# Designing a minibinder for a Paramecium thioredoxin domain-containing protein

Target sequence: MNCLEINTQKDWLEYVVNNQRPVVVSFFAEWCAPCQKLNPQLIQEVEKNPEKWQLALVNVNNDELYDVVQQFAMAQVPSVCLFNMGTQTDSMKGYSERKIKSFLEKIRG

Starting binder: MLTREELLKAIRELRVSPNAHLEGYDADATMAKLERRAEEAETEGEFQKVQNRLDLLQKFFEGMRASAIAEAQ

The predicted pose of the binder on its target:
């Protein structure tokens, strides 16, 4: 719906770069226990405001996305980037419920 | 690009590194899969993908360890 796992460079181009809505990109890995808490929270939050922003999930272990991960994940999981009109405008590292809520307030409505 | 032997050595060194064993970040199964990929790789593209993944893991573990040290202080 308003959440998509990015699996290819085409997905990245279409859903993040060429997106007219704000996109929150969450970088995660299967070996990252804090990511298992963060991503469900982000999914719940995007469903509260389905017309304001979209959520993209990027697995840092996906070979097809090596360049995206190198460029944007800040060498850390979890990490989250805000994209507006295809350009990164903000980011955060790590996880806390407070940090996520503060980060999402930066989305302009 | 690293040879098969160089990749295997680097992966095995990473698996025993303190950087790779932070609480909440258990990547041993991921590194074991990567070691097997290095053993089975035959094309330049396959070796490059193994090398890219190793590079990412090394950078991520270094960054996360630095963050964990900063939070502990």
């Amino acid at each position: 719906m308003n959440c998509l796992e990015i699996n290819t460079q085409k997905d990245w181009l279409e859903y993040v770069v060429n997106n007219q809505r704000p996109v929150v990109v969450s970088f995660f890995a299967e070996w990252c226990a804090p990511c298992q808490k963060l991503n469900p929270q982000l999914i719940q939050e995007v469903e509260k405001n389905p017309e304001k922003w979209q959520l993209a999930l990027v697995n840092v272990n996906n070979d097809e996305l090596y360049d995206v991960v190198q460029q944007f994940a800040m060498a850390q999981v979890p990490s989250v980037c805000l994209f507006n009109m295809g350009t990164q405008t903000d980011s955060m590292k790590g996880y806390s419920e407070r940090k996520i809520k503060s980060f999402l307030e930066k989305i302009r409505g | 690009m690293l040879t098969r032997e160089e990749l295997l050595k680097a992966i095995r060194e990473l698996r025993v590194s303190p950087n790779a064993h932070l609480e909440g970040y258990d990547a041993d199964a991921t590194m074991a899969k990567l070691e097997r990929r290095a053993e089975e790789a035959e094309t330049e593209g396959e070796f490059q993908k193994v090398q890219n993944r190793l590079d990412l893991l090394q950078k991520f573990f270094e960054g996360m360890r630095a963050s964990a040290i900063a939070e502990a202080q």

All structures and binding outcomes here are computational predictions, and none has been measured.

## Variant 1

Q: What follows from mutating D to N at position 55 and M to W at position 64, both in the binder's helix 3?

A: Predicted affinity decreases sharply, and the starting design remains the parent sequence. Originally, D55 hydrogen-bonds to target Y66, while M64 rests against target W31, Q76 and V77. Tryptophan may be too bulky there, but the variant cannot be docked reliably, so the cause is uncertain.

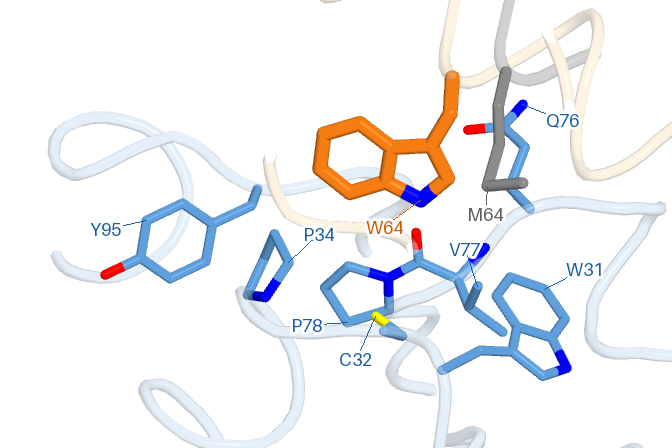
M to W at position 64 near target W31, Q76 and V77, with the old side chain gray, the new one orange and target residues blue. Here and below, any dashes link polar atoms that lie close in one sampled model; the description keeps to bonds found in a majority of the models.

## Variant 2

Q: How does the binder fare with G to D at loop position 24 and F to V at position 60 in helix 3?

A: It scores far below the parent sequence. D24 keeps the backbone hydrogen bond to target A33 and adds contact with P34. F60 spans the target's W31, V60, V69, A73, A75, Q76 and V77, whereas valine reaches only A75 and Q76, probably leaving this largely nonpolar pocket underfilled.

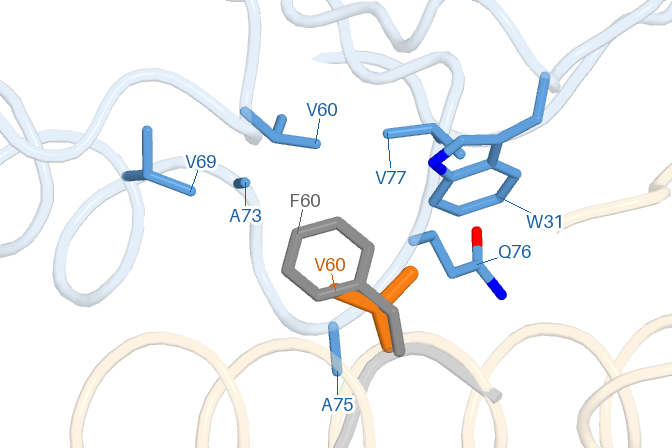
F to V at position 60, with target W31, V60, V69, A75 and Q76.

## Variant 3

Q: What about A to V at loop position 27 with F to Y at position 60?

A: Predicted binding is greatly reduced. Position 27 still touches target W31. Tyrosine hydrogen-bonds to the target's A73 backbone but loses V69, and binder Y25, K49 and M64 each lose a contact. Accommodating the hydroxyl may shift the binder, though V27 could also contribute.

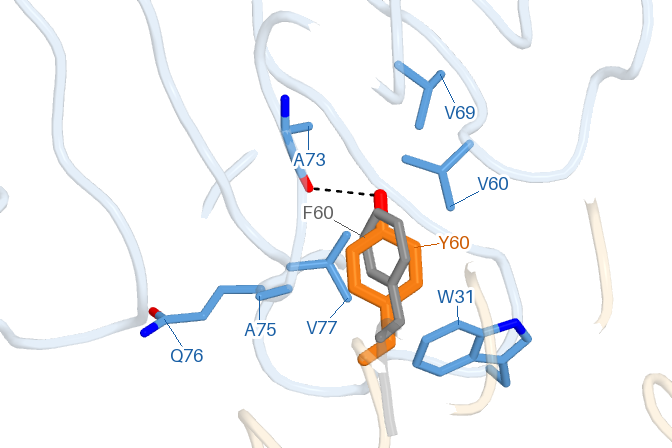
F to Y at position 60, with target W31, V69 and A73.

## Variant 4

Q: What does N to L at position 52, in helix 3, do alone?

A: Predicted affinity falls steeply. Both side chains lie against target Y66, and the only contact lost is between binder M64 and target Q76. That hardly explains so large a drop, but a greasier side chain evidently need not suit an aromatic neighbor.

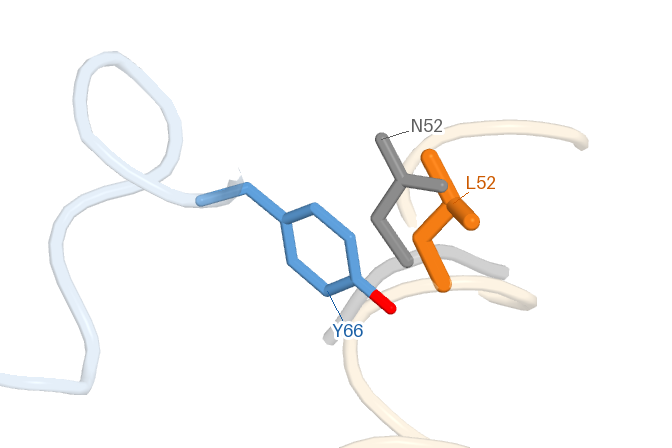
N to L at position 52, beside target Y66.

## Variant 5

Q: Suppose the mutations are G to Q at position 24 and F to L at position 61, in helix 3?

A: The variant is far inferior by the score. Q24 retains the backbone bond to target A33, but L61 only grazes target W31, which phenylalanine packs against. Binder Y25 also loses its packing and hydrogen bond with target V77. Either mutation could loosen the binder's hold around W31.

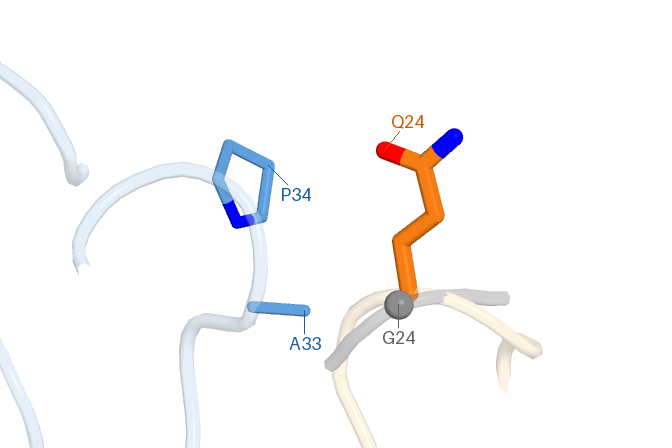
G to Q at position 24, near target A33 and P34.

## Variant 6

Q: How do R to N at position 53 and D to T at position 55, both in helix 3, compare?

A: Predicted binding is essentially unchanged, so the parent sequence stays. N53 replaces arginine's salt bridge to target D63 with a hydrogen bond and still bonds to target N61. T55 loses the hydrogen bond to target Y66. Neither original charge appears essential, unless the effects cancel.

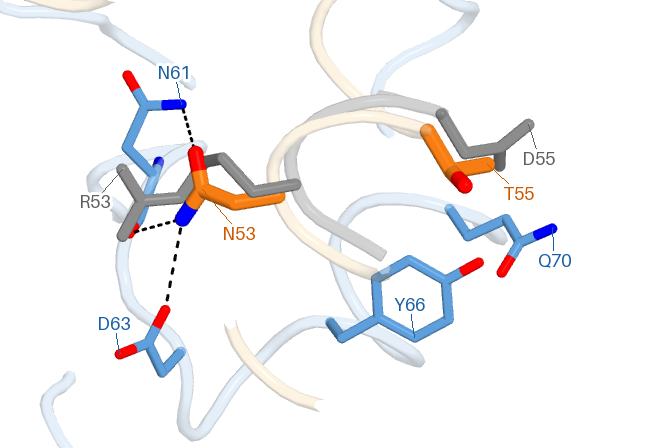
R to N at position 53 and D to T at position 55, with target N61, D63 and Y66.

## Variant 7

Q: What happens in helix 3 with K to L at position 59 and F to W at position 61?

A: Predicted affinity decreases markedly. K59 only skims target Q70 and A75, and leucine skims A75 alone. W61 meets target W31 as phenylalanine does. These similar contacts leave the loss unexplained.

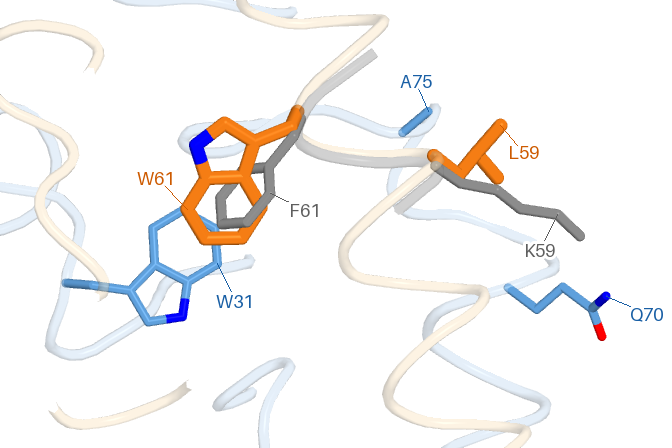
F to W at position 61 and K to L at position 59, with target W31, Q70 and A75.

## Variant 8

Q: Where does T to Y at position 30, in helix 2, rank when paired with F to L at position 60?

A: It scores below the parent sequence. Y30 keeps contact with target W31 and trades threonine's hydrogen bond to target E30 for one to N61. L60 reaches only target W31, A75 and Q76, while binder L56 shifts from target Y66 to V60. Poorer pocket filling plausibly outweighs any gain.

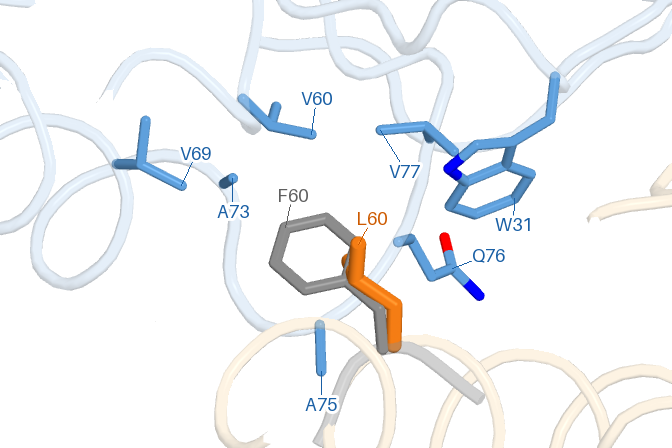
F to L at position 60, with target W31, V60, A75 and Q76.

## Variant 9

Q: What comes of A to E at position 27 and T to F at position 30?

A: Predicted binding is strongly reduced. E27 largely loses alanine's contact with target W31. F30 touches target W31 and N61, but its ring cannot replace the hydrogen bond to E30. Binder Y25 and M64 also lose contacts, suggesting a wider disturbance.

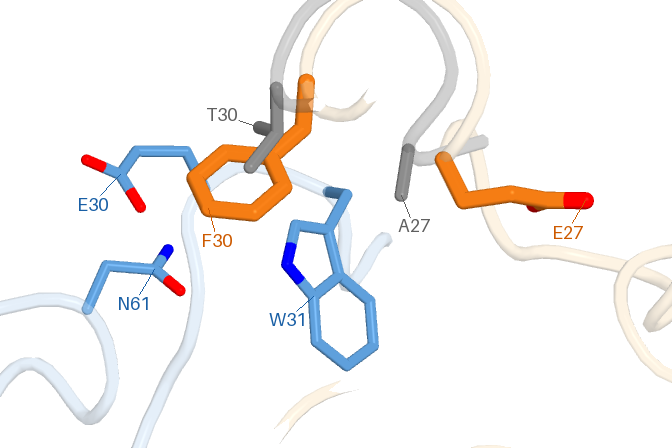
T to F at position 30 and A to E at position 27, with target E30, W31 and N61.

## Variant 10

Q: And T to L at position 30 with D to N at position 55?

A: This pair scores well below the parent sequence. L30 stays against target W31, but the hydrogen bonds from positions 30 and 55 to target E30 and Y66 disappear, as does binder K49's contact with target D63. Variant 6 tolerates losing the Y66 bond, which casts some suspicion on leucine.

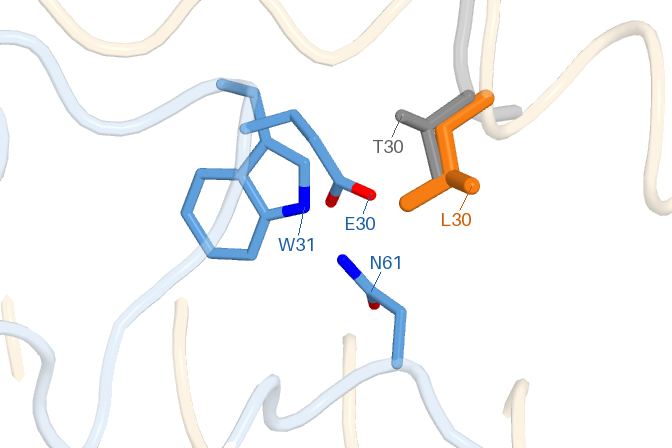
T to L at position 30, with target E30, W31 and N61.

## Variant 11

Q: What is the effect of G to A at position 24 and F to H at position 60?

A: Predicted affinity drops heavily, and no dependable binding arrangement emerges. Smaller, more polar histidine may suit the phenylalanine pocket poorly. Alanine could also restrict the loop where glycine bonds to target A33.

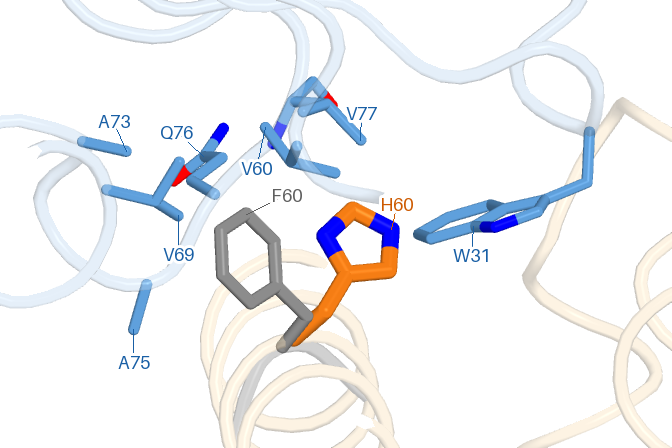
F to H at position 60, overlaid on the parent sequence's pose near target W31, V60 and V69.

## Variant 12

Q: How does K to N at position 49, in helix 3, combine with F to V at position 60?

A: The result is much inferior by the score. In the parent sequence, K49 lies against target D63 and F60 fills the pocket. The variant's placement is too uncertain to read contacts, but its shared valine with variant 2 points toward position 60.

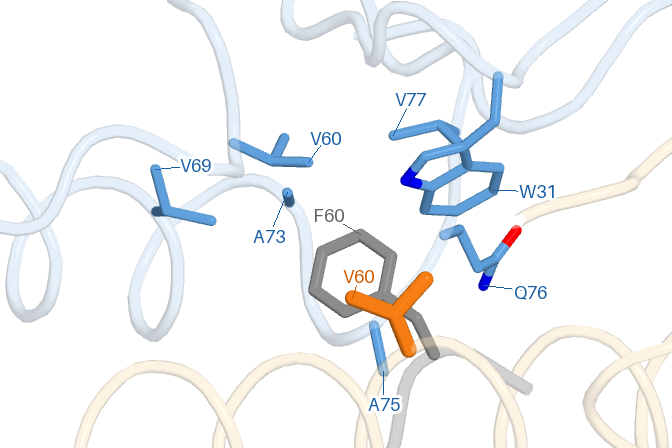
F to V at position 60, with target W31, V60 and V69.

## Variant 13

Q: What results from R to S at position 53 and M to N at position 64?

A: Predicted binding is improved, and this becomes the parent sequence. S53 gives up the salt bridge and target N61, keeping a hydrogen bond to D63. N64 exchanges methionine's packing for a hydrogen bond to the target's V77 backbone. Meanwhile, binder Y25 releases V77 and binder D26 loses its backbone bond to target W31. The amide may be a better partner for V77, although neither mutation is tested alone.

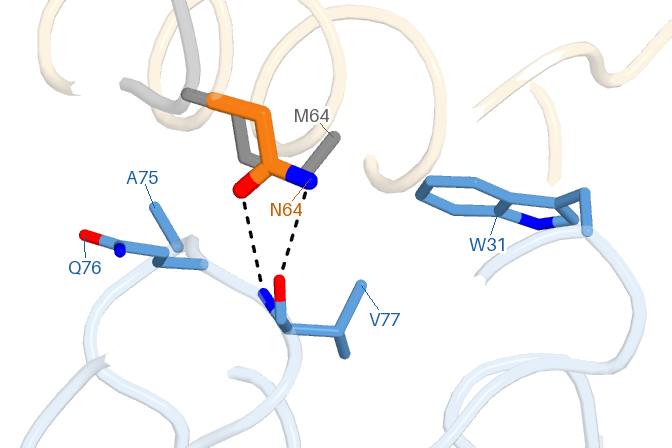
M to N at position 64, with target W31, Q76 and V77.

## Variant 14

Q: What do N to I at position 52 and L to M at position 57 do in helix 3?

A: Predicted affinity decreases. I52 still meets target Y66 and M57 still meets W31, but binder S53 loses its bond to target D63 and binder L56 leaves target V69. With variant 4, this suggests that nonpolar replacements suit position 52 poorly.

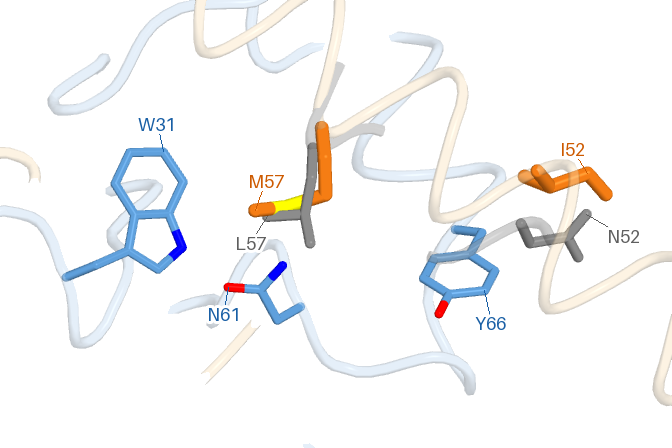
L to M at position 57 and N to I at position 52, with target W31, N61 and Y66.

## Variant 15

Q: How does T to Q at position 30 perform by itself?

A: It scores above the parent sequence and replaces it. Threonine by now only packs against target W31. Glutamine keeps that contact and reaches N61 with a hydrogen bond, although binder S53 loses its bond to target D63. Length with a flexible polar tip seems useful. Tyrosine makes similar contacts in variant 8, where the mutation at position 60 may mask a benefit.

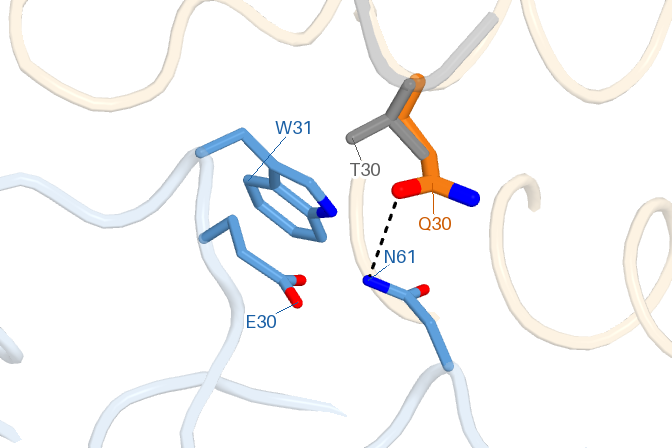
T to Q at position 30, with target E30, W31 and N61.

## Variant 16

Q: What if the binder takes R to G at position 37, in helix 2, and K to D at position 59?

A: Predicted binding is reduced. Glycine removes the salt bridge to target D63 and may destabilize the helix, while D59 remains peripheral, brushing target A75. Both mutations make the binder more negative, which may be unfavorable near this acidic part of the target.

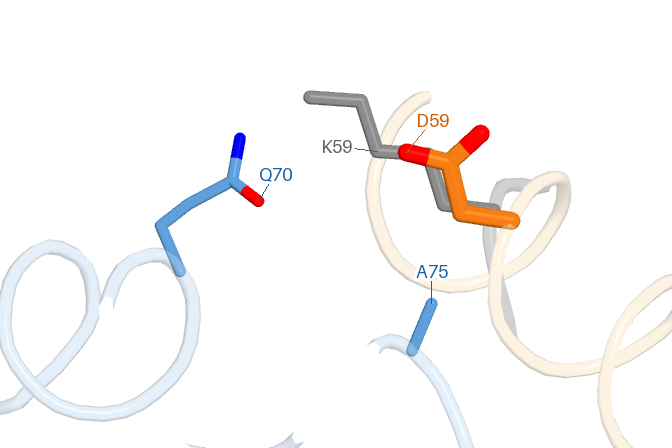
K to D at position 59, near target Q70 and A75.

## Variant 17

Q: What does F to Q at position 61 do alone?

A: The variant is inferior by the score. Glutamine loses phenylalanine's packing on target W31 and finds no lasting partner. Binder Y25 also leaves target C32, though binder S53 regains its bond to target D63. A phenyl ring seems to fit best here, since the leucine and tryptophan variants also score lower.

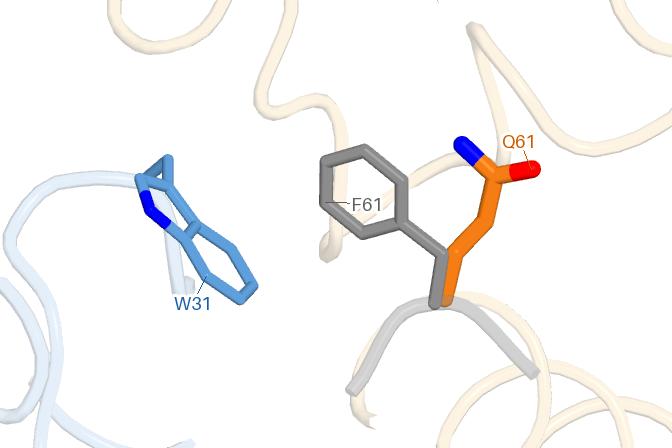
F to Q at position 61, beside target W31.

## Variant 18

Q: How do K to H at position 59 and F to L at position 60 fare together?

A: Predicted affinity goes down. H59 gains contact with target M74, as does binder L56, which leaves target Y66. L60 touches only target W31, Q76 and V77. As in variant 8, leucine seems unable to cover the whole pocket.

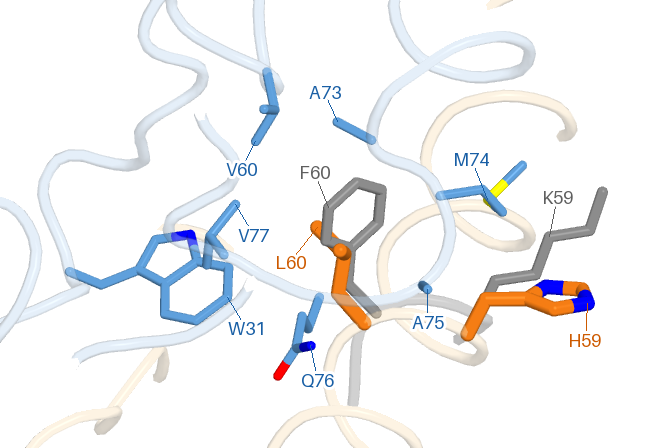
F to L at position 60 and K to H at position 59, with target W31, M74, Q76 and V77.

## Variant 19

Q: What follows from S to Q at position 53 and S to A at position 67, both in helix 3?

A: Predicted affinity increases, and both mutations are kept. Serine at 53 scarcely reaches target D63, whereas glutamine hydrogen-bonds to both D63 and N61. A67 gives up a hydrogen bond to target Q76. Binder Y25 regains target V77, and binder Q30 loses its bond to target N61. Glutamine's reach may explain the gain, though alanine could help by favoring the helix.

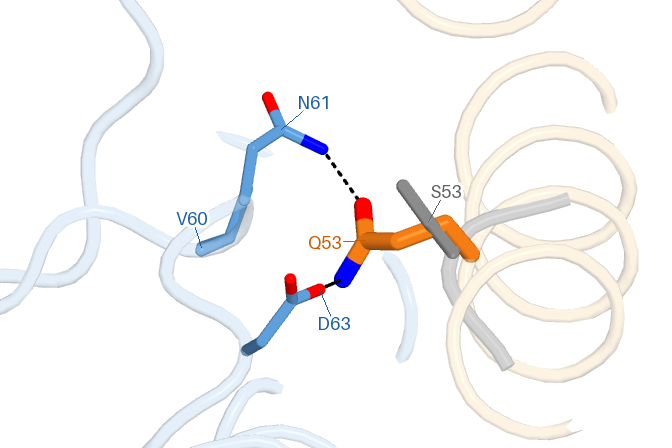
S to Q at position 53, with target V60, N61 and D63.

## What the target wants

Variant 19 is the best design, scoring far above the start with a confidently modelled interface. It carries T to Q at position 30, R to Q at position 53, M to N at position 64 and S to A at position 67.

Final binder: MLTREELLKAIRELRVSPNAHLEGYDADAQMAKLERRAEEAETEGEFQKVQNQLDLLQKFFEGNRAAAIAEAQ

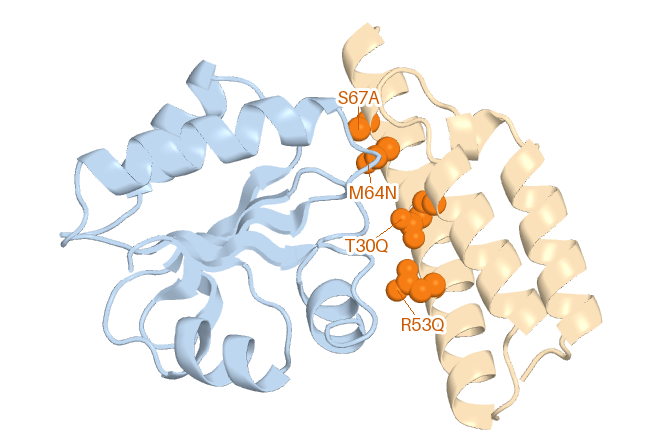
The final complex, with the target pale blue, the binder pale orange and side chains that differ from the start as orange spheres.

The predictions favor a nonpolar core around target W31, formed by binder Y25, A27, L57, F60 and F61, with binder L56 against target Y66 and V69. Phenylalanine appears especially important at position 60, where every replacement scores lower, though always alongside another mutation.

Around that core, they favor amides: glutamine at 30 against target W31 and N61, asparagine at 52 beside Y66, glutamine at 53 bonding to N61 and D63, and asparagine at 64 bonding to the V77 backbone. The best design also keeps binder G24 bonded to target A33, with salt bridges from binder K33 and R37 to target E30 and D63, respectively.

The predictions argue against nonpolar replacements at 52 and losing the ring at 61 and, less directly, against a smaller or more polar side chain at 60 or a purely nonpolar one at 30.